A binder to this site on the cation tolerance protein CutA had to cover small nonpolar patches on neighbouring helices while accommodating the arginines and glutamates scattered among them. Burying hydrocarbon is generally favorable, but stripping water from a charged group is costly unless a polar partner takes its place.

Target sequence: MADHLLVYITTQNEAEALRIGRAVVESRLAACANVLPAIRSVYWWDGRVVEDGEALLLLKTRAGVLEPLIQAVRELHSYSVPCVTAFPIVGGNPDYLKWVTEETTGGMNSGPGAPPPGAGGS

Starting nanobody sequence: EVQLVESGGGLVQPGRSLTLSCAASGFTIYTYIMGWYRQAPGKQRELVAAILASYARYADSVKGRFTISRDNAKNSIYLQMNSLRPEDTALYYCAAREITTTGEKDYWGQGTQVTVSS

Residues are numbered sequentially along each chain, not by an antibody scheme. All structures and outcomes here were predicted from a structural model and, though plausible, have not been verified by experiment.

In the starting complex, the nanobody's CDR2 lay across target residues including A23, L29, P68 and A72. CDR1 touched the target's E26 and L76, and CDR3 gathered around its R22. Each trial made one mutation in the template, meaning the best design up to that point.

Trial 1, I99→A in CDR3, was predicted to be damaging. The isoleucine had rested against the target's R22, and with alanine the complex could no longer be placed reliably. The hydrocarbon stem of an arginine offers a packing surface, which a lone methyl group was probably too short to cover.

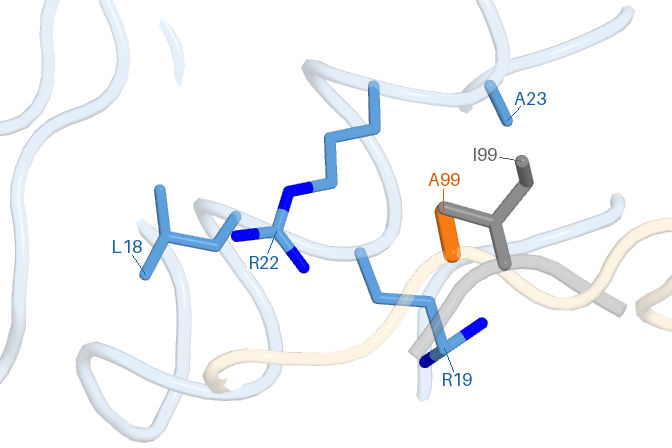
I99→A, with the old side chain in gray, the new one in orange, and target residues L18, R19, R22 and A23 in blue. Dashes in these pictures mark polar contacts in a single prediction; some don't hold up in repeat predictions, and the text doesn't count them.

In trial 2, the CDR2 mutation Y55→M was predicted to be damaging. Tyrosine had covered the target's L29 and P68, whereas the methionine variant had no dependable binding geometry. A flexible nonpolar chain apparently could not supply what tyrosine offered this patch.

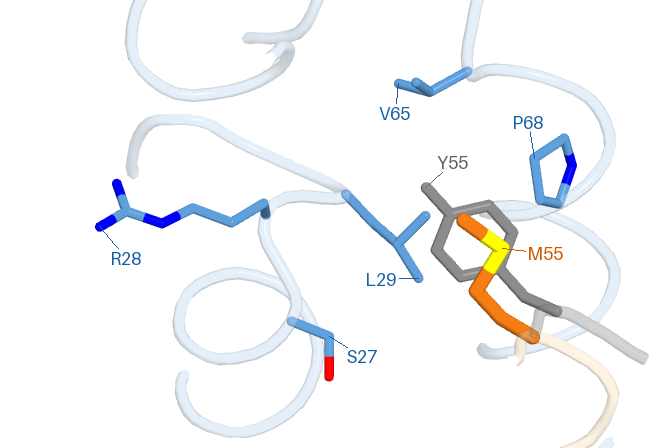
Y55→M beside target residues L29, V65 and P68.

Trial 3 made A59→V in CDR2, which was predicted to be tolerated, with no gain to warrant a new template. Alanine had made no lasting contact, and valine only grazed the target's M108. The position seemed too peripheral for a little extra hydrocarbon to matter.

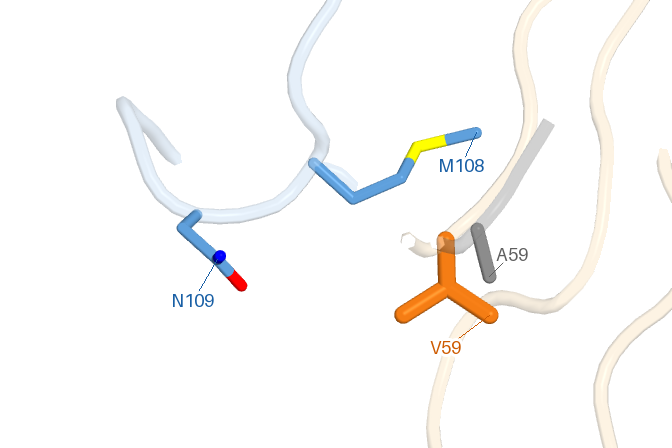
A59→V with target residues M108 and N109.

The prediction for trial 4, R57→E in CDR2, was damaging. The binder's arginine had lain against the target's R28 despite their shared positive charge. Reversing that charge might have created a salt bridge, yet no credible complex emerged. Arginines can stack their flat guanidinium groups, so the packing may have been worth more than the repulsion cost.

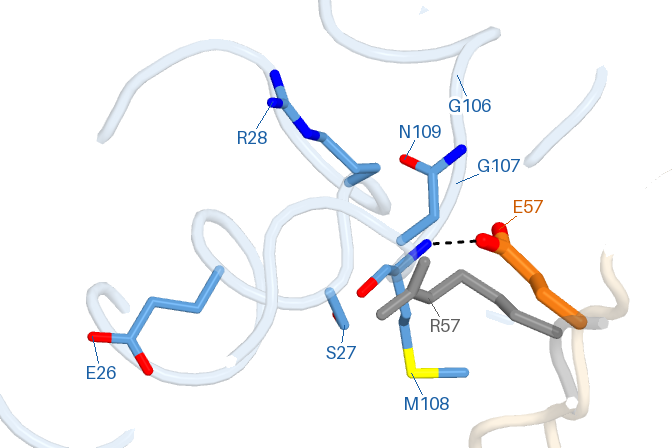
R57→E near target residues E26, S27, R28 and M108.

Trial 5 introduced G103→L in CDR3 and was predicted to be damaging. Glycine had formed a backbone hydrogen bond to the target's R22, and the leucine variant's placement was uncertain. A bulky, branched side chain may have crowded the loop out of the shape that presented its backbone.

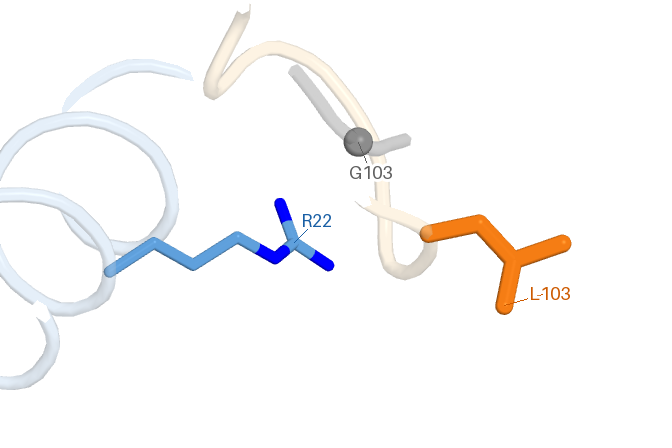
G103→L and the target's R22.

Y55→F, in trial 6, was predicted to be damaging. Phenylalanine retained the ring that had met the target's L29 and P68, but gave no trustworthy arrangement of the two proteins. This implicated the tyrosine hydroxyl, which methionine also lacked, although the modelled contacts did not reveal its role.

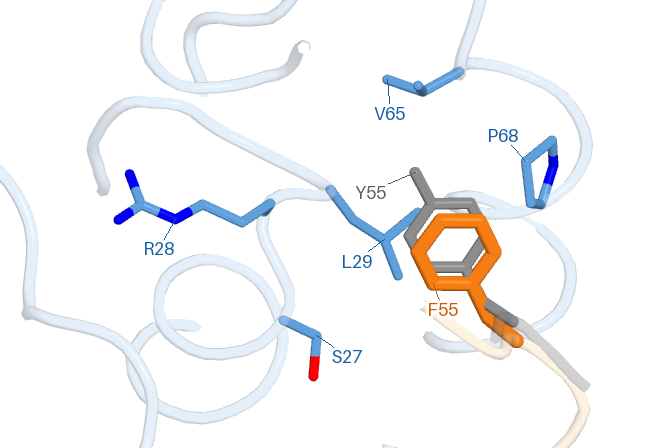
Y55→F with target residues R28, L29, V65 and P68.

In trial 7, A53→V in CDR2 was predicted to be advantageous. Valine kept alanine's contacts with the target's A72 and E75 and also reached Q71, probably filling the space along that helix more completely. Elsewhere, binder Y55 gained target V65, binder A95 met target P112, and binder R97 hydrogen-bonded to the backbone of target G111. The salt bridge from framework R70 to the target's E75 was lost. The V53 variant became the template.

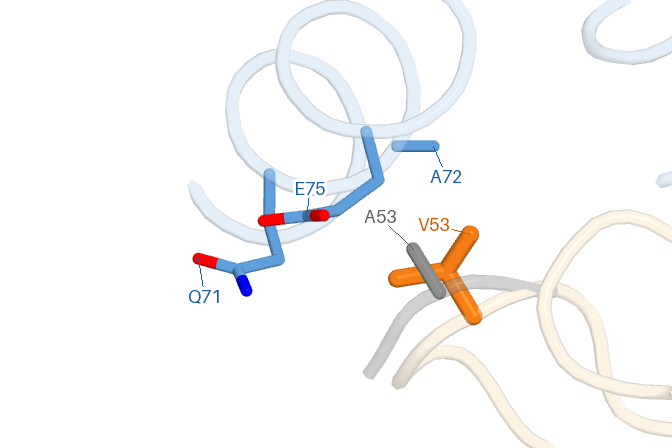
A53→V alongside target residues Q71, A72 and E75.

Trial 8 placed T101→D in CDR3, a mutation predicted to be advantageous. In the template, threonine touched the target's A15, and aspartate did the same, so the contacts did not explain the gain. A negative charge may have suited a target helix bearing R19 and R22, though D101 showed no salt bridge. It was carried forward with V53.

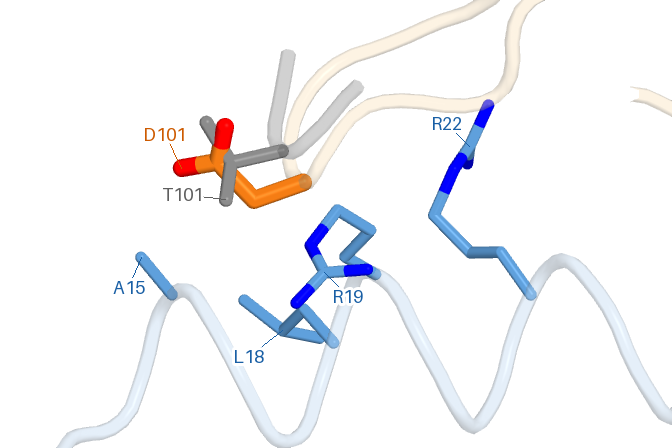
T101→D among target residues A15, L18, R19 and R22.

For trial 9, S54→K in CDR2 was predicted to be severely damaging. Serine's hydrogen bond to the target's Q71 gave way to simple packing by lysine. Framework Y37 also lost the target's G111 and P112, and binder R97 lost its bond to the G111 backbone. A short hydroxyl side chain seemed to match the distance to Q71 better than a long, charged one.

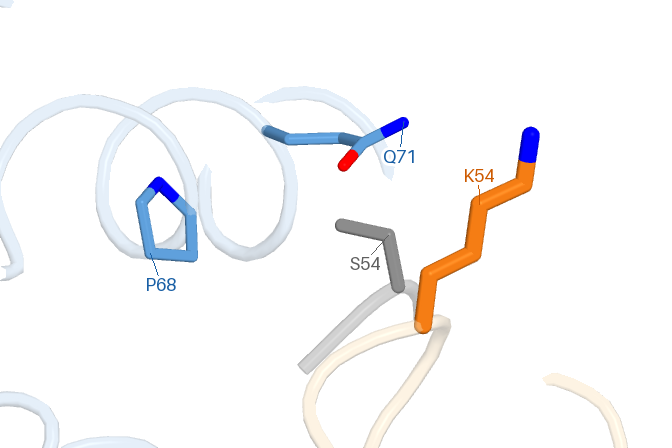
S54→K beside target residues P68 and Q71.

E104→S in CDR3, the mutation in trial 10, was predicted to be tolerated. Glutamate's salt bridge to the target's R22 disappeared, and serine found no steady partner. Binder I33 lost target E26, and binder Y37 and R97 lost target G111. Perhaps in compensation, binder D101 gained a backbone hydrogen bond to R22 and binder W108 met target P116. The template kept E104.

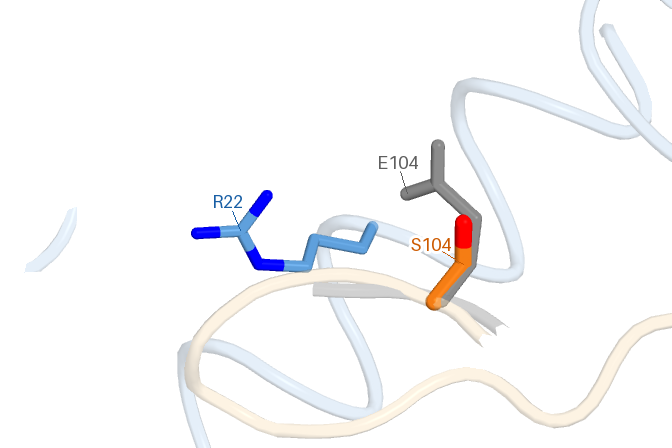
E104→S and the target's R22.

Trial 11 made Y30→S in CDR1, and the predicted effect was advantageous. Tyrosine had leaned on the target's E75, whereas serine hydrogen-bonded to it. Binder L52 also gained target A72, while binder Y37 lost target G111. The benefit could have come from the new bond or from removing a bulky ring beside a carboxylate, and this trial could not separate the two. S30 joined the template.

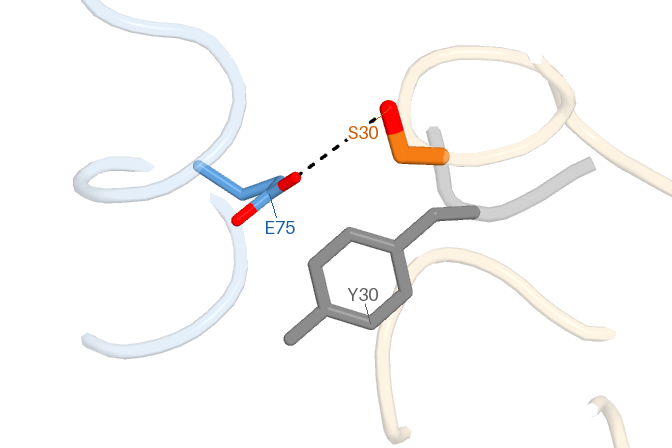
Y30→S next to the target's E75.

In trial 12, R97→Y in CDR3 was predicted to be strongly damaging. Arginine had both packed against the target's E26 and formed a salt bridge with it, while tyrosine held no consistent contact. Binder I33 lost E26 too, binder S30 lost its bond to target E75, and binder E104 now lay close to the like-charged E26. Removing the positive charge probably left these two neighbouring acids uncompensated.

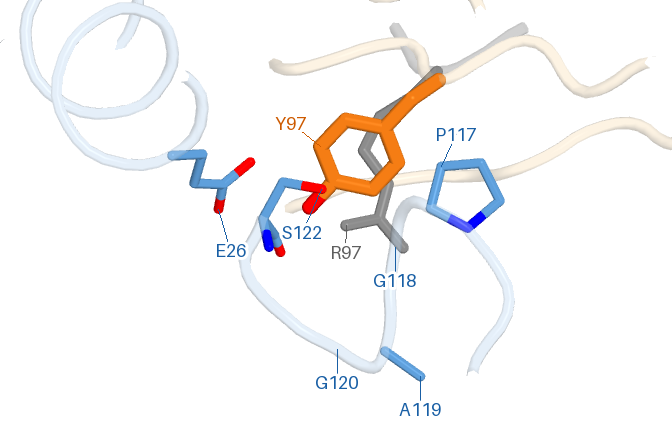
R97→Y with target residues E26, P117, G118 and A119.

Trial 13 repeated S54→K on the template that now carried S30, where it was predicted to be damaging. Lysine gave up the hydrogen bond to the target's Q71 and scarcely reached that residue, and the bond between binder S30 and target E75 also went. The penalty was smaller than in trial 9, but both backgrounds favored serine.

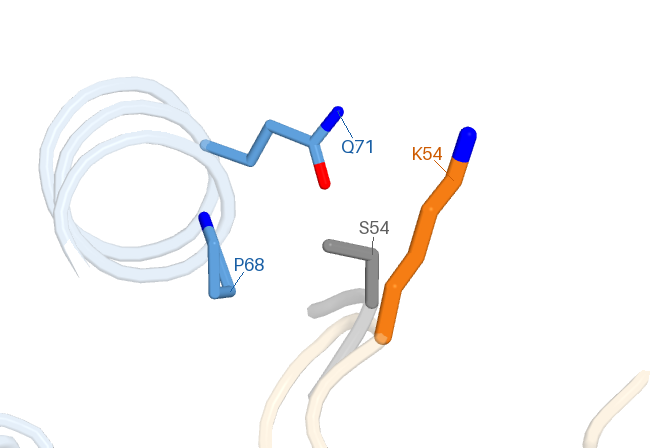
S54→K with target residues P68 and Q71.

Trial 14, I99→V, was predicted to be tolerated and left the template unchanged. Valine preserved isoleucine's packing against the target's R22 and A23, although binder E104 came near the like charge of target E26. Set against the alanine result, this suggested that a branched nonpolar side chain was enough, even when one carbon shorter.

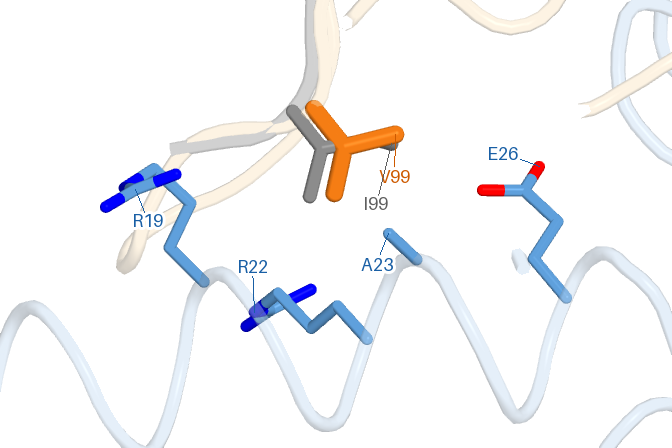
I99→V among target residues R19, R22, A23 and E26.

The CDR1 mutation I33→K, in trial 15, was predicted to be highly damaging. Isoleucine had sat against the target's E26, and although lysine offered an opposite charge, the variant could not be positioned with confidence. E26 already had a partner in binder R97, so a second cation may have added repulsion and a desolvation cost while sacrificing nonpolar packing.

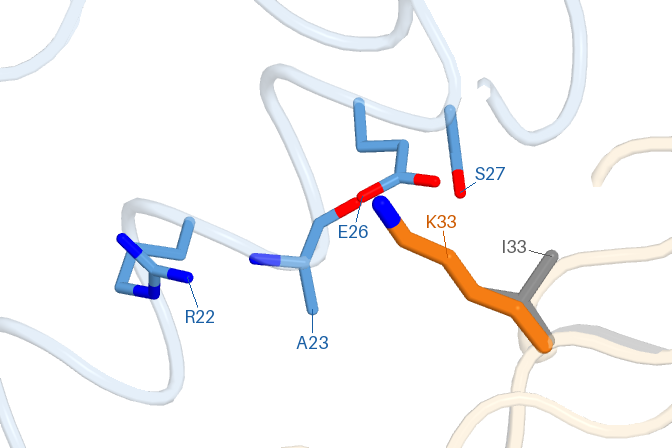
I33→K, with the variant laid onto the earlier design's pose, near target residues R22, A23, E26 and S27.

Trial 16 introduced V53→N, with a predicted effect that was severely damaging. Asparagine still touched the target's Q71 and A72 but hydrogen-bonded to E75 instead of packing against it, and framework R70 regained its salt bridge to E75. Meanwhile, binder S30 went from bonding with E75 to merely touching it, and binder S54 lost its bond to Q71. The new polar contacts apparently did not repay the loss of valine's nonpolar fit and the neighbouring serine bonds.

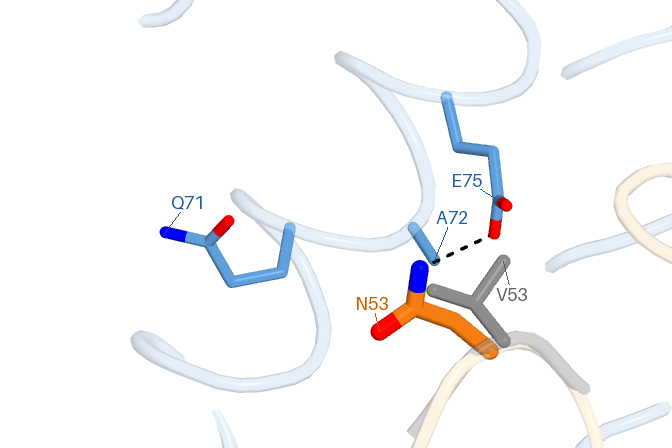
V53→N alongside target residues Q71, A72 and E75.

In trial 17, D101→E was predicted to be damaging. Aspartate in this template lay against both A15 and L18 of the target, and glutamate kept only A15. Because the charge was unchanged, the extra length and flexibility were the likely cause.

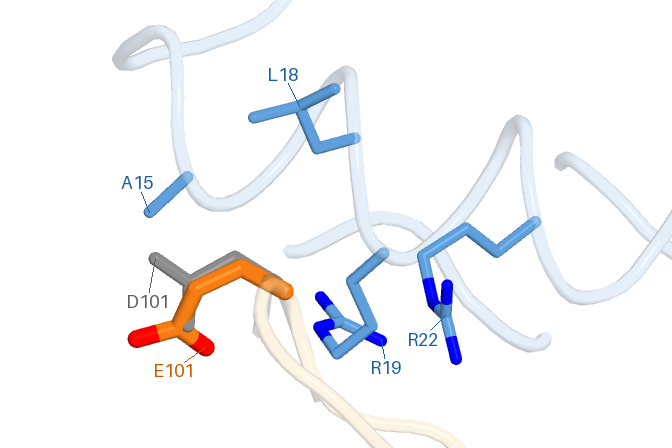
D101→E among target residues A15, L18, R19 and R22.

G103→S was predicted to be tolerated in trial 18 and was not carried forward. The backbone hydrogen bond to the target's R22 survived, while binder I99 gained contact with target E26 and binder E104 moved near that same acid. Glycine was therefore not essential, which pointed to size as leucine's probable problem in trial 5.

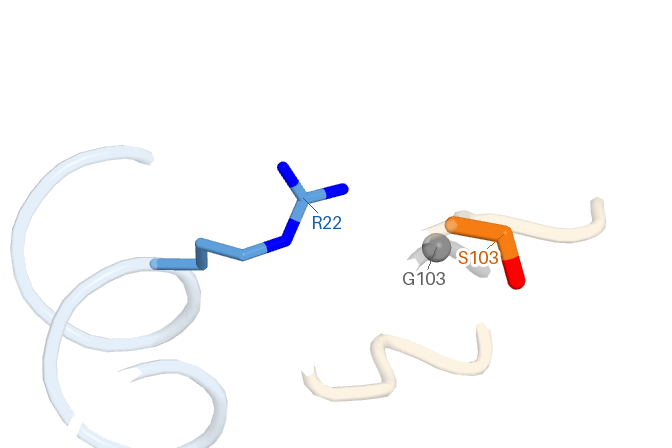
G103→S and the target's R22.

Trial 19 made S30→K, which was predicted to be tolerated, so the template kept serine. Lysine rested against the target's E75 without the hydrogen bond. That bond thus seemed dispensable, and the gain in trial 11 may have owed more to removing tyrosine.

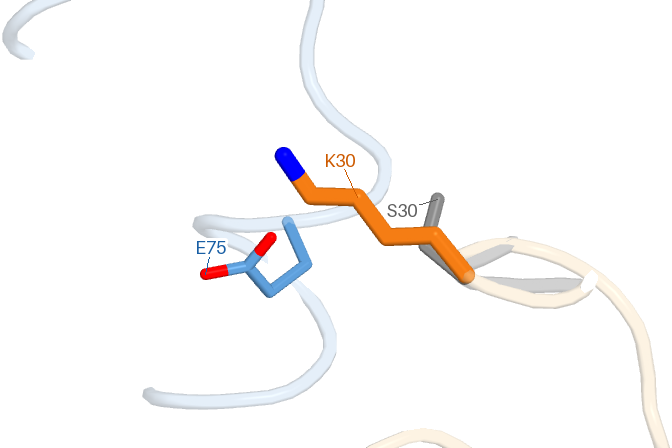
S30→K next to the target's E75.

The best design combined Y30→S, A53→V and T101→D. Together they were predicted to be highly advantageous relative to the start, and the interface was modelled with confidence.

Final nanobody sequence: EVQLVESGGGLVQPGRSLTLSCAASGFTISTYIMGWYRQAPGKQRELVAAILVSYARYADSVKGRFTISRDNAKNSIYLQMNSLRPEDTALYYCAAREITDTGEKDYWGQGTQVTVSS

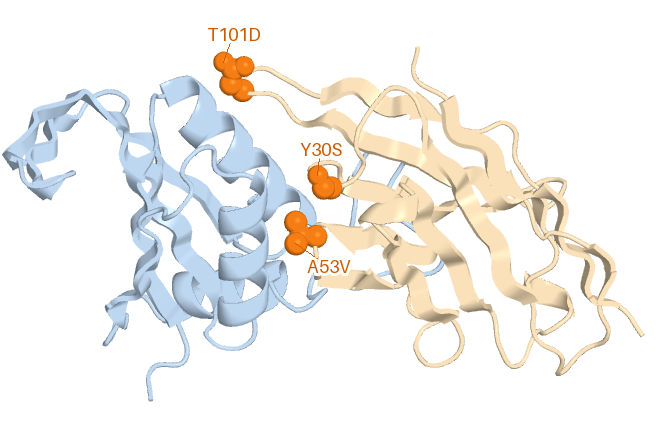
The whole final complex, with the target in pale blue, the binder in pale orange and the side chains that differ from the start as orange spheres.

Along the target helix bearing Q71, A72 and E75, the predictions favored a compact nonpolar valine at binder position 53, a hydrogen-bonding serine at 54, and serine or lysine over tyrosine at 30. Binder T31 and L52 added packing but were never varied. The target's L29, V65 and P68 were best served by tyrosine at binder position 55, and its R28 by arginine rather than glutamate at 57.

Around the target's E26, the predictions favored a salt bridge from binder R97 with nonpolar support from I33. Around its R22, they favored a branched nonpolar residue at binder position 99, a short acid at 101 and a small residue at 103, while the salt bridge from 104 could be spared. They argued against lysine at 33 or 54, asparagine at 53, trimming 99 to alanine, lengthening the acid at 101 and adding bulk at 103. Above all, they disfavored giving up established packing merely to place an opposite charge beside a target residue.